Side-chain swaps in a minibinder against glucose dehydrogenase

The target is a bacterial glucose dehydrogenase.

Target sequence: MKKTIALLILFVSSNIFAEYKLETVIEKLDFPWEAVFISKEEILLTELPGKLKKINLKTKKIIEIENVPKVLFRGQGGLSGIVLHPNYSQNGWIYISYSKKVANDKNTLVVDRLRITNNSVTDIENIFSAKALRNPPVHYGAKMAFLDDNSLLITSGDGFDYREQAQDLDNHFGKIVRIKDNGQIPLDNPFFETENLKDIFSFGHRNMQGLVVLSDGRIIEHEHGPQGGDEINLIEAGKNYGWPVITYGIDYSGALISPFTEMKGMEQPLLHWTPSIAPSSMMIYKGTRFPNWTDSLFVSALVSRDVRKIKFLDDGNLDEEILFSELNSRIRNIFESPDGDIYLLTDKANAKIIKVNPI

Starting binder sequence: LITIKEAKELAREELRKFERKHGPMTAEIQTAHRDLEGIILVVAVVVLDSEPSFIYSIFFFVDGDKVVKILIRKAPPKPYEKLDVY

Computed backbone of the complex, before any changes:
Amino acid sequence: MKKTIALLILFVSSNIFAEYKLETVIEKLDFPWEAVFISKEEILLTELPGKLKKINLKTKKIIEIENVPKVLFRGQGGLSGIVLHPNYSQNGWIYISYSKKVANDKNTLVVDRLRITNNSVTDIENIFSAKALRNPPVHYGAKMAFLDDNSLLITSGDGFDYREQAQDLDNHFGKIVRIKDNGQIPLDNPFFETENLKDIFSFGHRNMQGLVVLSDGRIIEHEHGPQGGDEINLIEAGKNYGWPVITYGIDYSGALISPFTEMKGMEQPLLHWTPSIAPSSMMIYKGTRFPNWTDSLFVSALVSRDVRKIKFLDDGNLDEEILFSELNSRIRNIFESPDGDIYLLTDKANAKIIKVNPI
Amino acid sequence: LITIKEAKELAREELRKFERKHGPMTAEIQTAHRDLEGIILVVAVVVLDSEPSFIYSIFFFVDGDKVVKILIRKAPPKPYEKLDVY
């Protein structure tokens, strides 16, 4: 008498990084550029035409903030970057970057700090105005990030037609600047004791569209090359990133910009893309809703229509994975909620906020 | 010690020689930079009237008061891309 016990093995497969769903949560945005969470459910979002929107992502309610500074919406310019002061919960300071018209068809990048009371801008202060008067209205950079000492980094692009100026220290074309949270110049800036502009932190940049500060204090930046030569850089005080003297890209005319991709005294990227992907934003994921993604660098891209997940390896190399290409959309921004949710911002008119849901 | 402005003028003299040899053209100095060895690289773009679809990148290496090396690269015409990269 033989009693055979059939063991039913139920295979439950779970593949967290392969099983997510994209959900459209907001529609009909107009050239959205950047968003930050001000609470668990609310964001502030910039639109290049000059609107600052407060959006509740749960109720879908949209409020336009009143008394926003007048911006120049032309070319690549407009109301662009937004970051919160590290102590925003106590001091209410919000930082915006935008292009501002000045005399005679010129414009430049500016940064204001402000507070919002009753859905209206209050306590507004200009804290930076770039010595980079330009026409045409392109290559502003316009990204901001706070360092651990509450100083602010600002990317100021090369202005396209002004690219040679990126190597000169008497202007803000192709520069990362460092200022205090009130706009005063830190005494420990690398060029403070020189005849150069004292707010310059690094130089030789083109059009910097991403900026993050790691928990260990390292500064990671990305920038657009011309035809090819998009880069991720490790930013160090006083360093020269070589544009336009060195580049992996070529001019849009097809002409060579330089015979060199490297030169003594100039920094090399950690990673470069040729052909260009047009990186648009960057974040470090700190949440646990996607546990395999924690501490990875995420780079959204306009031309490749995806997100690049980048992991720093112990040997100093980078690992790159392509995500969200099924959306087949220009991705302007990627950002994280306080609860570790991931959101995507699409580009141009009729843009969307898309939530990445674990399955 | 030669200045960047003087090095650009030396490059313009070489561009005038290039024009006399190859015919009417449009030329523009794009950039100039002194390296750590003291060599000034002057970069020019040239379009010959006889070949309006082609672009020449010309690299002048200036050491002291003279051009010591010239590189010429003829680029084929590239179609404009319709993709908006910004």
């Amino acid at each position: 008498m033989k009693k055979t016990i059939a063991l039913l093995i139920l295979f439950v497969s779970s593949n967290i990084f392969a099983e997510y769903k994209l959900e459209t949560v907001i529609e009909k945005l107009d050239f959205p550029w950047e968003a930050v969470f001000i609470s668990k459910e609310e964001i502030l979002l910039t639109e290049l035409p000059g609107k600052l929107k407060k959006i509740n992502l749960k109720t879908k309610k949209i409020i336009e903030i009143e008394n926003v500074p007048k911006v120049l919406f032309r070319g690549q310019g407009g109301l662009s970057g937004i970051v919160l002061h590290p102590n925003y919960s106590q001091n209410g300071w919000i930082y915006i970057s935008y292009s501002k018209k000045v005399a005679n068809d010129k414009n430049t990048l500016v940064v204001d700090r402000l507070r919002i009371t009753n859905n209206s801008v209050t306590d507004i202060e200009n804290i930076f105005s770039a010595k980079a008067l330009r026409n045409p209205p392109v290559h502003y950079g316009a990204k901001m990030a706070f360092l651990d000492d509450n100083s602010l980094l600002i990317t100021s692009g090369d202005g396209f037609d002004y690219r040679e100026q990126a190597q000169d220290l008497d202007n803000h074309f192709g520069k990362i600047v460092r200022i205090k949270d009130n706009g005063q110049i830190p005494l420990d800036n690398p060029f403070f004791e020189t005849e150069n502009l004292k707010d310059i932190f690094s130089f030789g940049h083109r059009n910097m569209q991403g900026l993050v500060v790691l928990s260990d204090g390292r500064i990671i930046e990305h920038e657009h090359g011309p035809q090819g030569g998009d880069e991720i850089n490790l930013i160090e005080a006083g360093k020269n990133y070589g544009w336009p003297v060195i580049t992996y890209g070529i001019d849009y005319s097809g002409a060579l910009i330089s015979p060199f991709t490297e030169m003594k005294g100039m920094e090399q990227p950690l990673l470069h893309w040729t052909p260009s992907i047009a990186p648009s934003s960057m974040m470090i994921y700190k949440g646990t809703r996607f546990p395999n993604w924690t501490d990875s660098l995420f780079v959204s891209a306009l031309v490749s229509r995806d997100v690049r997940k980048i992991k720093f390896l112990d040997d100093g190399n980078l690992d790159e994975e392509i995500l969200f290409s099924e959306l087949n959309s220009r991705i302007r921004n990627i950002f994280e909620s306080p609860d570790g949710d991931i959101y995507l911002l699409t580009d141009k008119a009729n843009a969307k906020i898309i939530k990445v849901n674990p399955i | 010690l030669i200045t960047i402005k003087e090095a650009k003028e030396l490059a313009r003299e070489e561009l005038r020689k290039f024009e006399r040899k190859h015919g009417p053209m449009t030329a523009e100095i794009q950039t100039a930079h002194r390296d750590l060895e003291g060599i000034i690289l002057v970069v020019a773009v040239v379009v010959l009237d006889s070949e309006p679809s082609f672009i020449y990148s010309i690299f002048f290496f200036v050491d002291g008061d003279k051009v010591v090396k010239i590189l010429i690269r003829k680029a084929p015409p590239k179609p404009y891309e319709k993709l908006d990269v910004y």

All structures and outcomes here are computed predictions, not measurements.

The first mutant changes binder Asp84 to Thr, and it is predicted to be a worse binder than the starting design. From its loop, Asp84 forms a salt bridge with target Lys348 and a backbone hydrogen bond to target Arg330. Threonine lacks the negative charge, which may explain the loss, although the mutant cannot be placed reliably on the target. The starting design remains the incumbent, the best design so far.

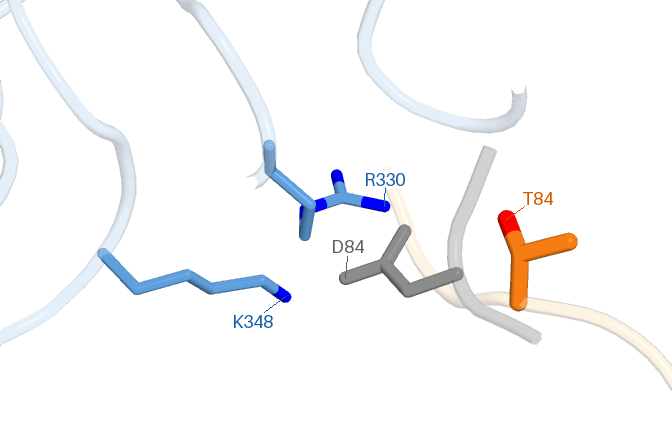
Binder Asp84 to Thr, laid onto the earlier design's pose, with the old side chain gray, the new one orange, and target Arg330 and Lys348 blue. In every panel, a dashed line is a polar contact in that particular model; the text goes by what most predictions agree on, which may be fewer bonds.

Carrying Thr31 to Arg, the binder is expected to attach about as firmly as the incumbent. Thr31, in the first strand, rests against target Glu164. An arginine could in principle pair with that acid, but the mutant's pose is too uncertain to show such a bond. With no gain, threonine stays.

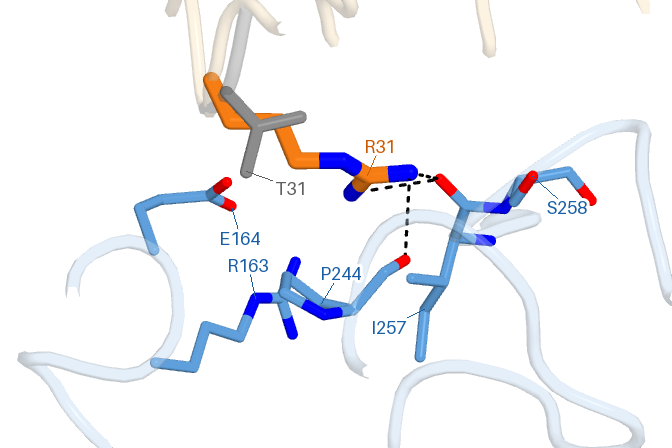
Binder Thr31 to Arg, with target Arg163, Glu164, Pro244, Ile257 and Ser258.

With Ile4 to Arg, the modelled interface becomes much stronger. Ile4, in the binder's first helix, has no steady contact with the target, whereas arginine reaches target Asp168 and forms a salt bridge. The long, positive side chain probably helps by adding a charge pair close to the existing one between binder Lys8 and target Glu164. This mutant becomes the incumbent.

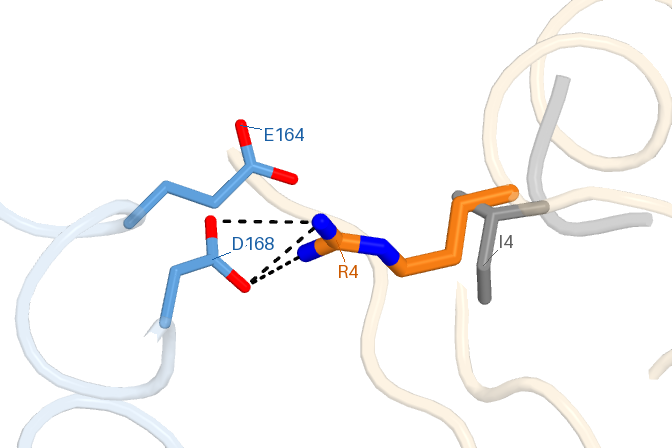
Binder Ile4 to Arg, with target Glu164 and Asp168.

The Phe59 to Leu mutant is predicted to be a far worse binder than the new incumbent. Phe59, in the binder's third strand, lies against target Leu256, Ser258 and Pro259. Leucine is also hydrophobic, but it may be unable to cover this stretch of loop as a broad, flat ring does. No dependable pose is available to check that, and Phe59 is retained.

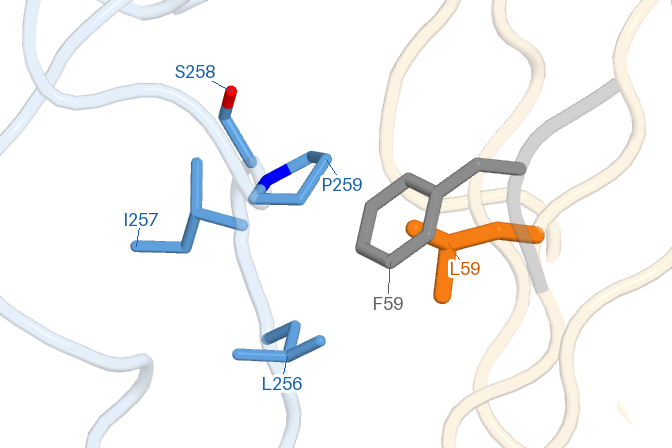
Binder Phe59 to Leu, with target Leu256, Ile257, Ser258 and Pro259.

Carrying Phe61 to Met, the binder is expected to attach much less firmly. Phe61, further along the same strand, meets target Phe260. Methionine puts a flexible chain in place of a rigid ring, so the likely cost is the contact between two aromatic side chains, though the mutant's placement is unresolved. The swap is dropped.

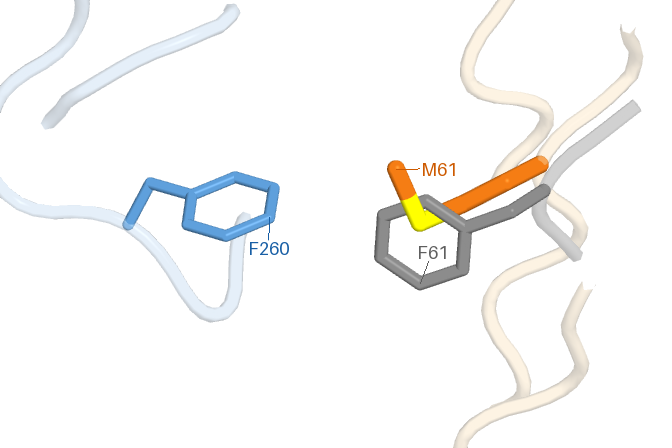
Binder Phe61 to Met, with target Phe260.

With Leu41 to Glu, the predicted interface becomes much weaker. Leu41, in the binder's second strand, sits against target Pro259 and Phe260. The mutant has no trustworthy pose, but chemistry suggests a reason: burying a carboxylate strips away its water, and these nonpolar rings offer nothing in compensation. Leucine stays.

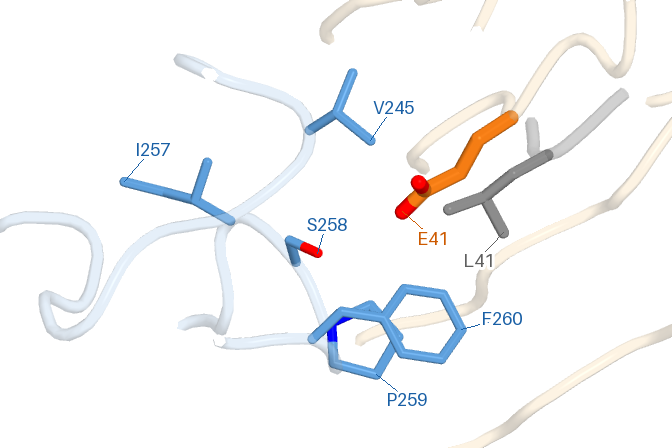
Binder Leu41 to Glu, with target residues including Val245, Pro259 and Phe260.

Swapping Ala32 to Tyr gives what is computed to be a far worse binder. Ala32, in the binder's first strand, makes a backbone hydrogen bond to target Glu164. Such a bond needs the main chain to come close, which may leave no room for a tyrosine ring. How the mutant would sit is unclear, and the incumbent keeps alanine.

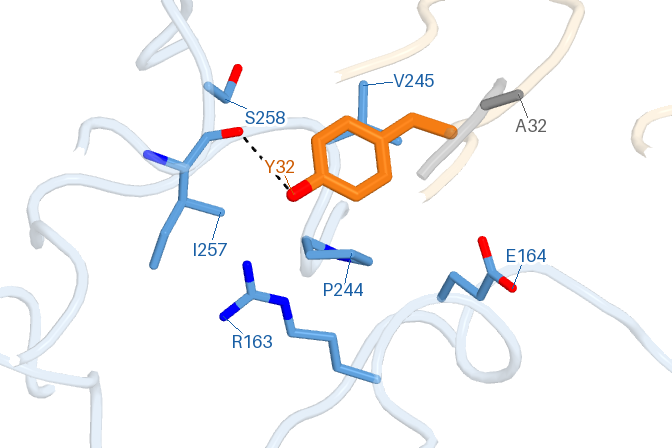
Binder Ala32 to Tyr, with target residues including Arg163, Glu164, Pro244 and Val245.

Carrying His33 to Asp, the binder is predicted to hold the target much less firmly. His33, next along the strand, touches target Gln167, Val245 and Met266. Aspartate is shorter and negatively charged, and plausibly suits this partly hydrophobic patch poorly, although its own contacts cannot be assigned with confidence. Histidine is kept.

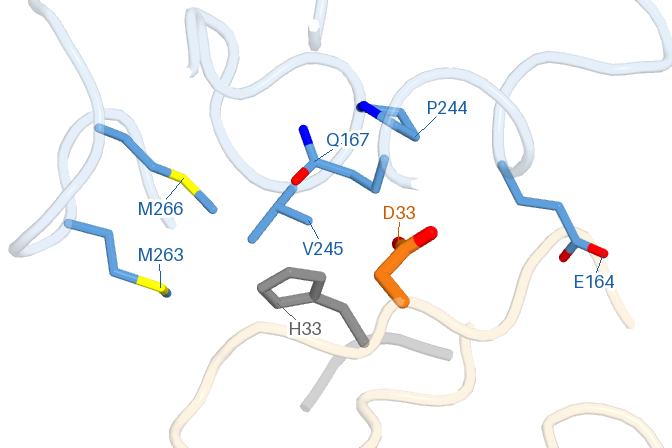
Binder His33 to Asp, with target residues including Gln167, Val245 and Met266.

With Asp35 to Gly, the modelled interface becomes much weaker. Asp35, also in the binder's first strand, only grazes target Met263, and glycine makes no lasting contact. Elsewhere, binder His33 loses its packing against target Gln167 and Met266, while binder Leu71 gains a contact with target Pro259. Glycine may loosen the strand and unsettle its neighbours, so a residue can matter despite little direct contact. Asp35 stays.

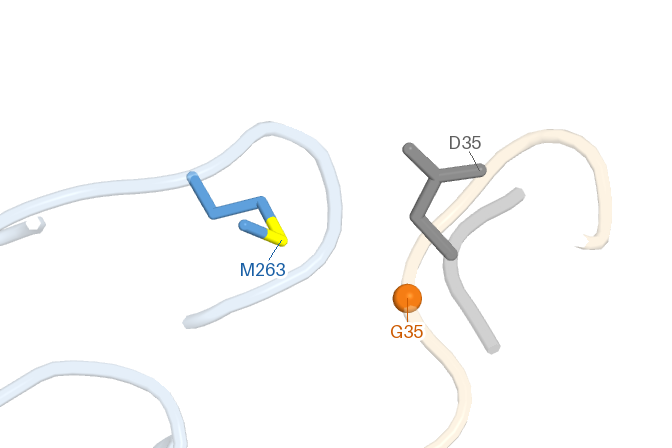
Binder Asp35 to Gly, with target Met263.

The Phe59 to Thr mutant is predicted to bind far worse than the incumbent. Threonine generally suits a strand, but it is small and partly polar, and seems unlikely to span target Leu256, Ser258 and Pro259 as the ring does. The prediction settles on no clear pose, and the swap is set aside.

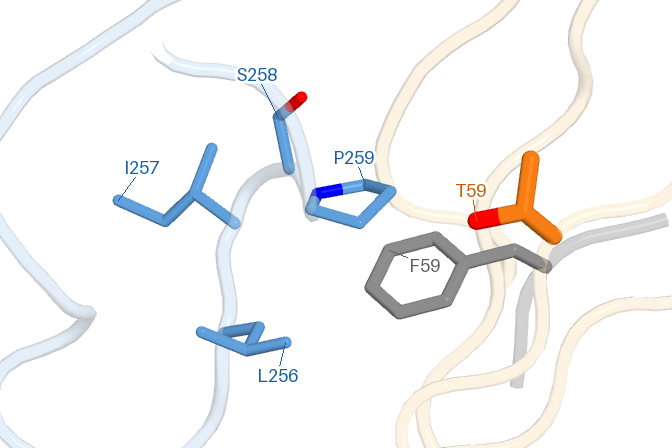
Binder Phe59 to Thr, beside target Leu256 through Pro259.

Carrying Phe59 to Ile, the binder is expected to attach much less firmly. Isoleucine is both hydrophobic and comfortable in a strand, yet it too yields no reliable pose. Together with leucine and threonine, it suggests that the target surface from Leu256 to Pro259 calls for the size and shape of the aromatic ring. Phe59 remains.

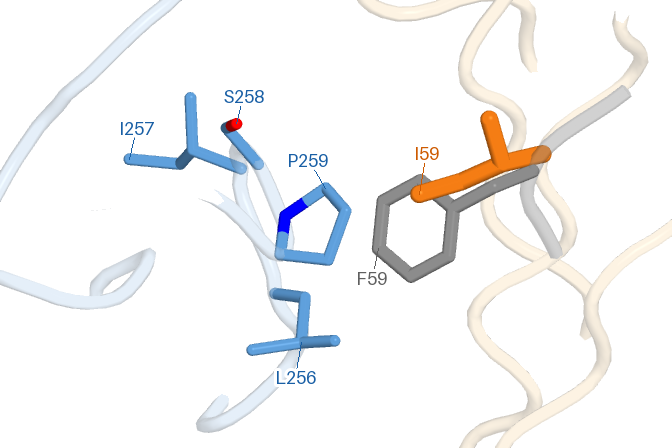
Binder Phe59 to Ile, beside target Leu256 through Pro259.

With Val45 to His, the predicted interface becomes stronger. Val45, in the binder's second strand, touches only target Ala255. Histidine preserves that contact, extends to target Asp251, and hydrogen bonds to the backbone of target Leu256. The gain probably comes from a longer side chain whose ring nitrogen can satisfy an exposed main-chain group. This mutant becomes the incumbent, carrying both Arg4 and His45.

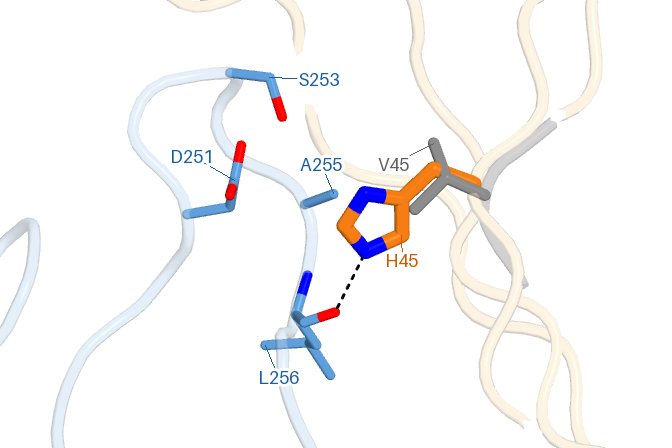
Binder Val45 to His, with target Asp251, Ser253, Ala255 and Leu256.

Swapping Ser57 to Phe gives a far worse predicted binder. Ser57, in the binder's third strand, nestles against target Leu256 and hydrogen bonds to its backbone. Phenylalanine has no hydroxyl and is much bulkier. Either difference could be responsible, and the mutant's pose is too doubtful to separate them. Serine stays.

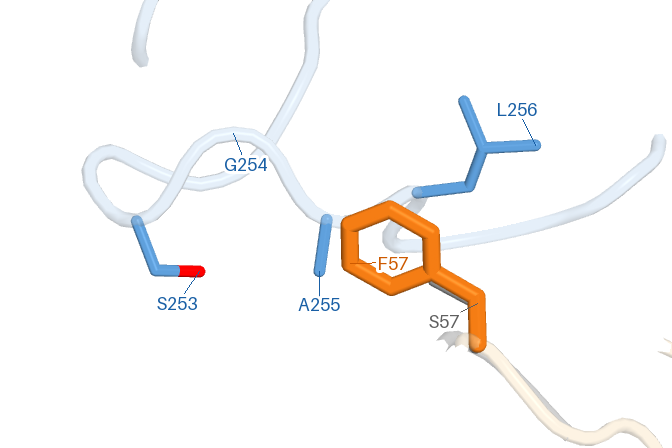
Binder Ser57 to Phe, laid onto the earlier design's pose, with target Ser253 through Leu256.

Carrying Pro77 to Tyr, the binder is expected to attach much more firmly. Pro77, in the loop after the third strand, has no stable target contact, while tyrosine lies against target Ser253. The tail beyond it also gains contacts: binder Lys78 forms a backbone-to-backbone hydrogen bond with target Ser253, binder Tyr80 meets target Phe160, and binder Lys82 meets target Pro136. In exchange, binder Asp84 loses a salt bridge with target Arg330, and binder Tyr86 leaves target Gln76. Removing proline's backbone constraint may let the tail settle differently, though that effect cannot be separated from adding the tyrosine ring. This mutant is the new incumbent.

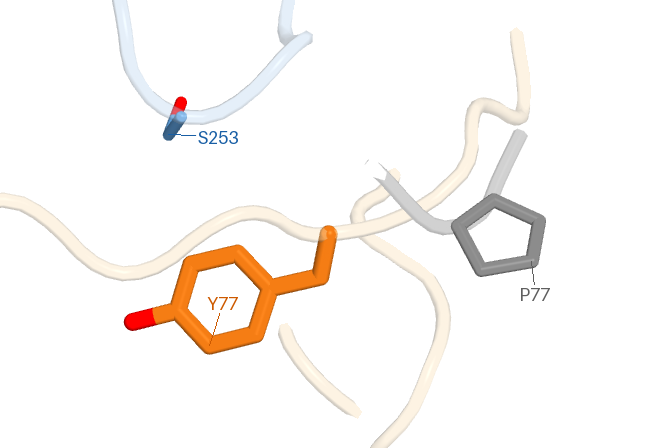
Binder Pro77 to Tyr, with the old binder laid onto the new pose beside target Ser253.

With Ser57 to Leu, the modelled interface becomes much weaker. Leucine still touches target Leu256 but cannot hydrogen bond to its backbone. Further away, binder Thr31 loses contact with target Arg163 and Glu164, and binder Ala32 loses its backbone bond to that glutamate. New contacts from binder Arg4 to target Glu164 and Gln167, and from binder Lys8 to target Glu164, do not make up the difference. As with phenylalanine, the position appears to need something small that can hydrogen bond, and Ser57 is kept.

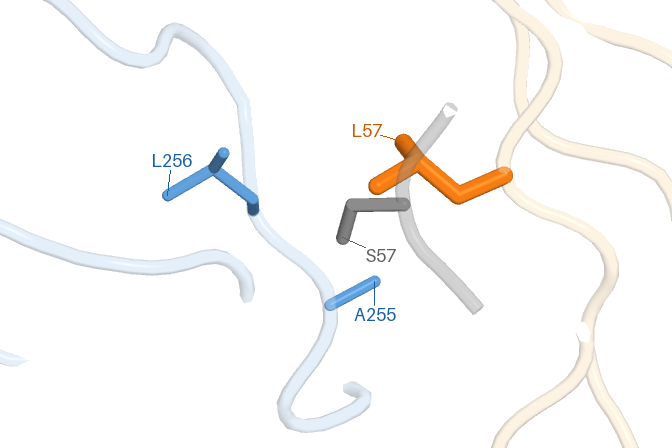
Binder Ser57 to Leu, with target Ala255 and Leu256.

The Tyr86 to Gln mutant is predicted to be about as good a binder as the incumbent. Tyr86, at the binder's C terminus, lies against target His224, Ala278, Leu302, Val303 and Arg330, and hydrogen bonds to that arginine. Glutamine gives up these contacts but retains the backbone hydrogen bonds to target His139, Arg206 and Tyr252. This suggests that the main chain does most of the work here. The incumbent keeps tyrosine.

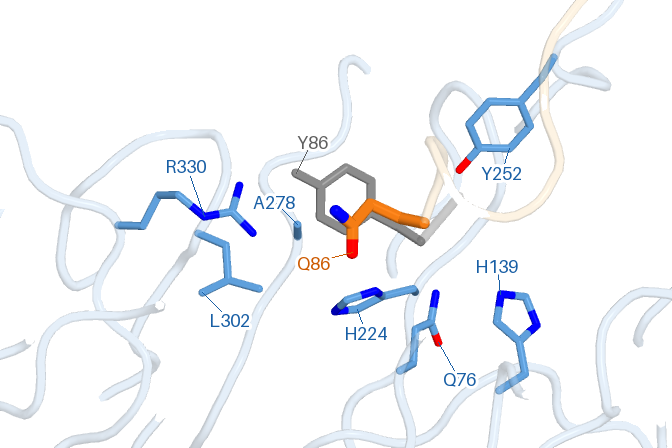
Binder Tyr86 to Gln, with target residues including His139, His224, Tyr252 and Arg330.

The best design overall combines Ile4 to Arg, Val45 to His and Pro77 to Tyr, and it is predicted to bind far better than the start, with a confidently modelled interface.

Final binder sequence: LITRKEAKELAREELRKFERKHGPMTAEIQTAHRDLEGIILVVAHVVLDSEPSFIYSIFFFVDGDKVVKILIRKAPYKPYEKLDVY

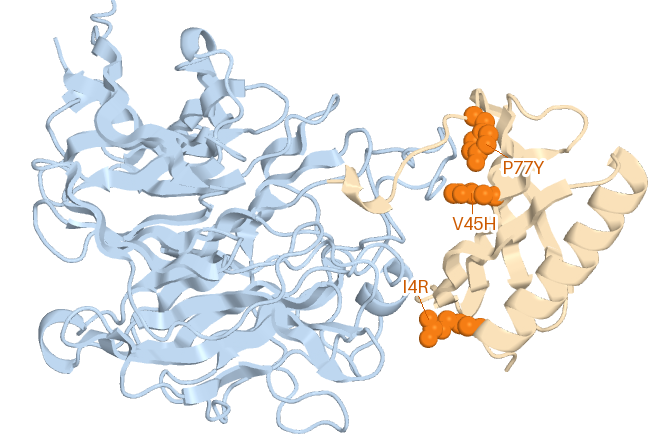
The whole final complex, with the target pale blue, the binder pale orange, and the side chains that differ from the start as orange spheres.

The predictions favor a binder that fits closely along the target loop from Asp251 to Phe260. Its hydrophobic part is best served by aromatic rings at binder positions 59 and 61 and a nonpolar side chain such as leucine at 41. The backbone of target Leu256 takes hydrogen bonds from a small serine at binder position 57 and a histidine at 45. Tyrosine is favored over proline at binder position 77, where it meets target Ser253 and accompanies new contacts along the tail.

Around the target's acidic Glu164 and Asp168, the favored design supplies positive charge through Lys8 and Arg4, of which only Arg4 is tested by a swap. It also keeps a small residue at binder position 32, histidine at 33 and aspartate at 35. Aspartate is preferred to threonine at binder position 84, at least before the tail rearranges, while position 31 tolerates arginine and position 86 glutamine. The predictions argue against replacing the binder's rings at 59 and 61 with nonaromatic side chains, putting acids at 33 or 41, adding bulk at 32 or 57, and placing glycine at 35.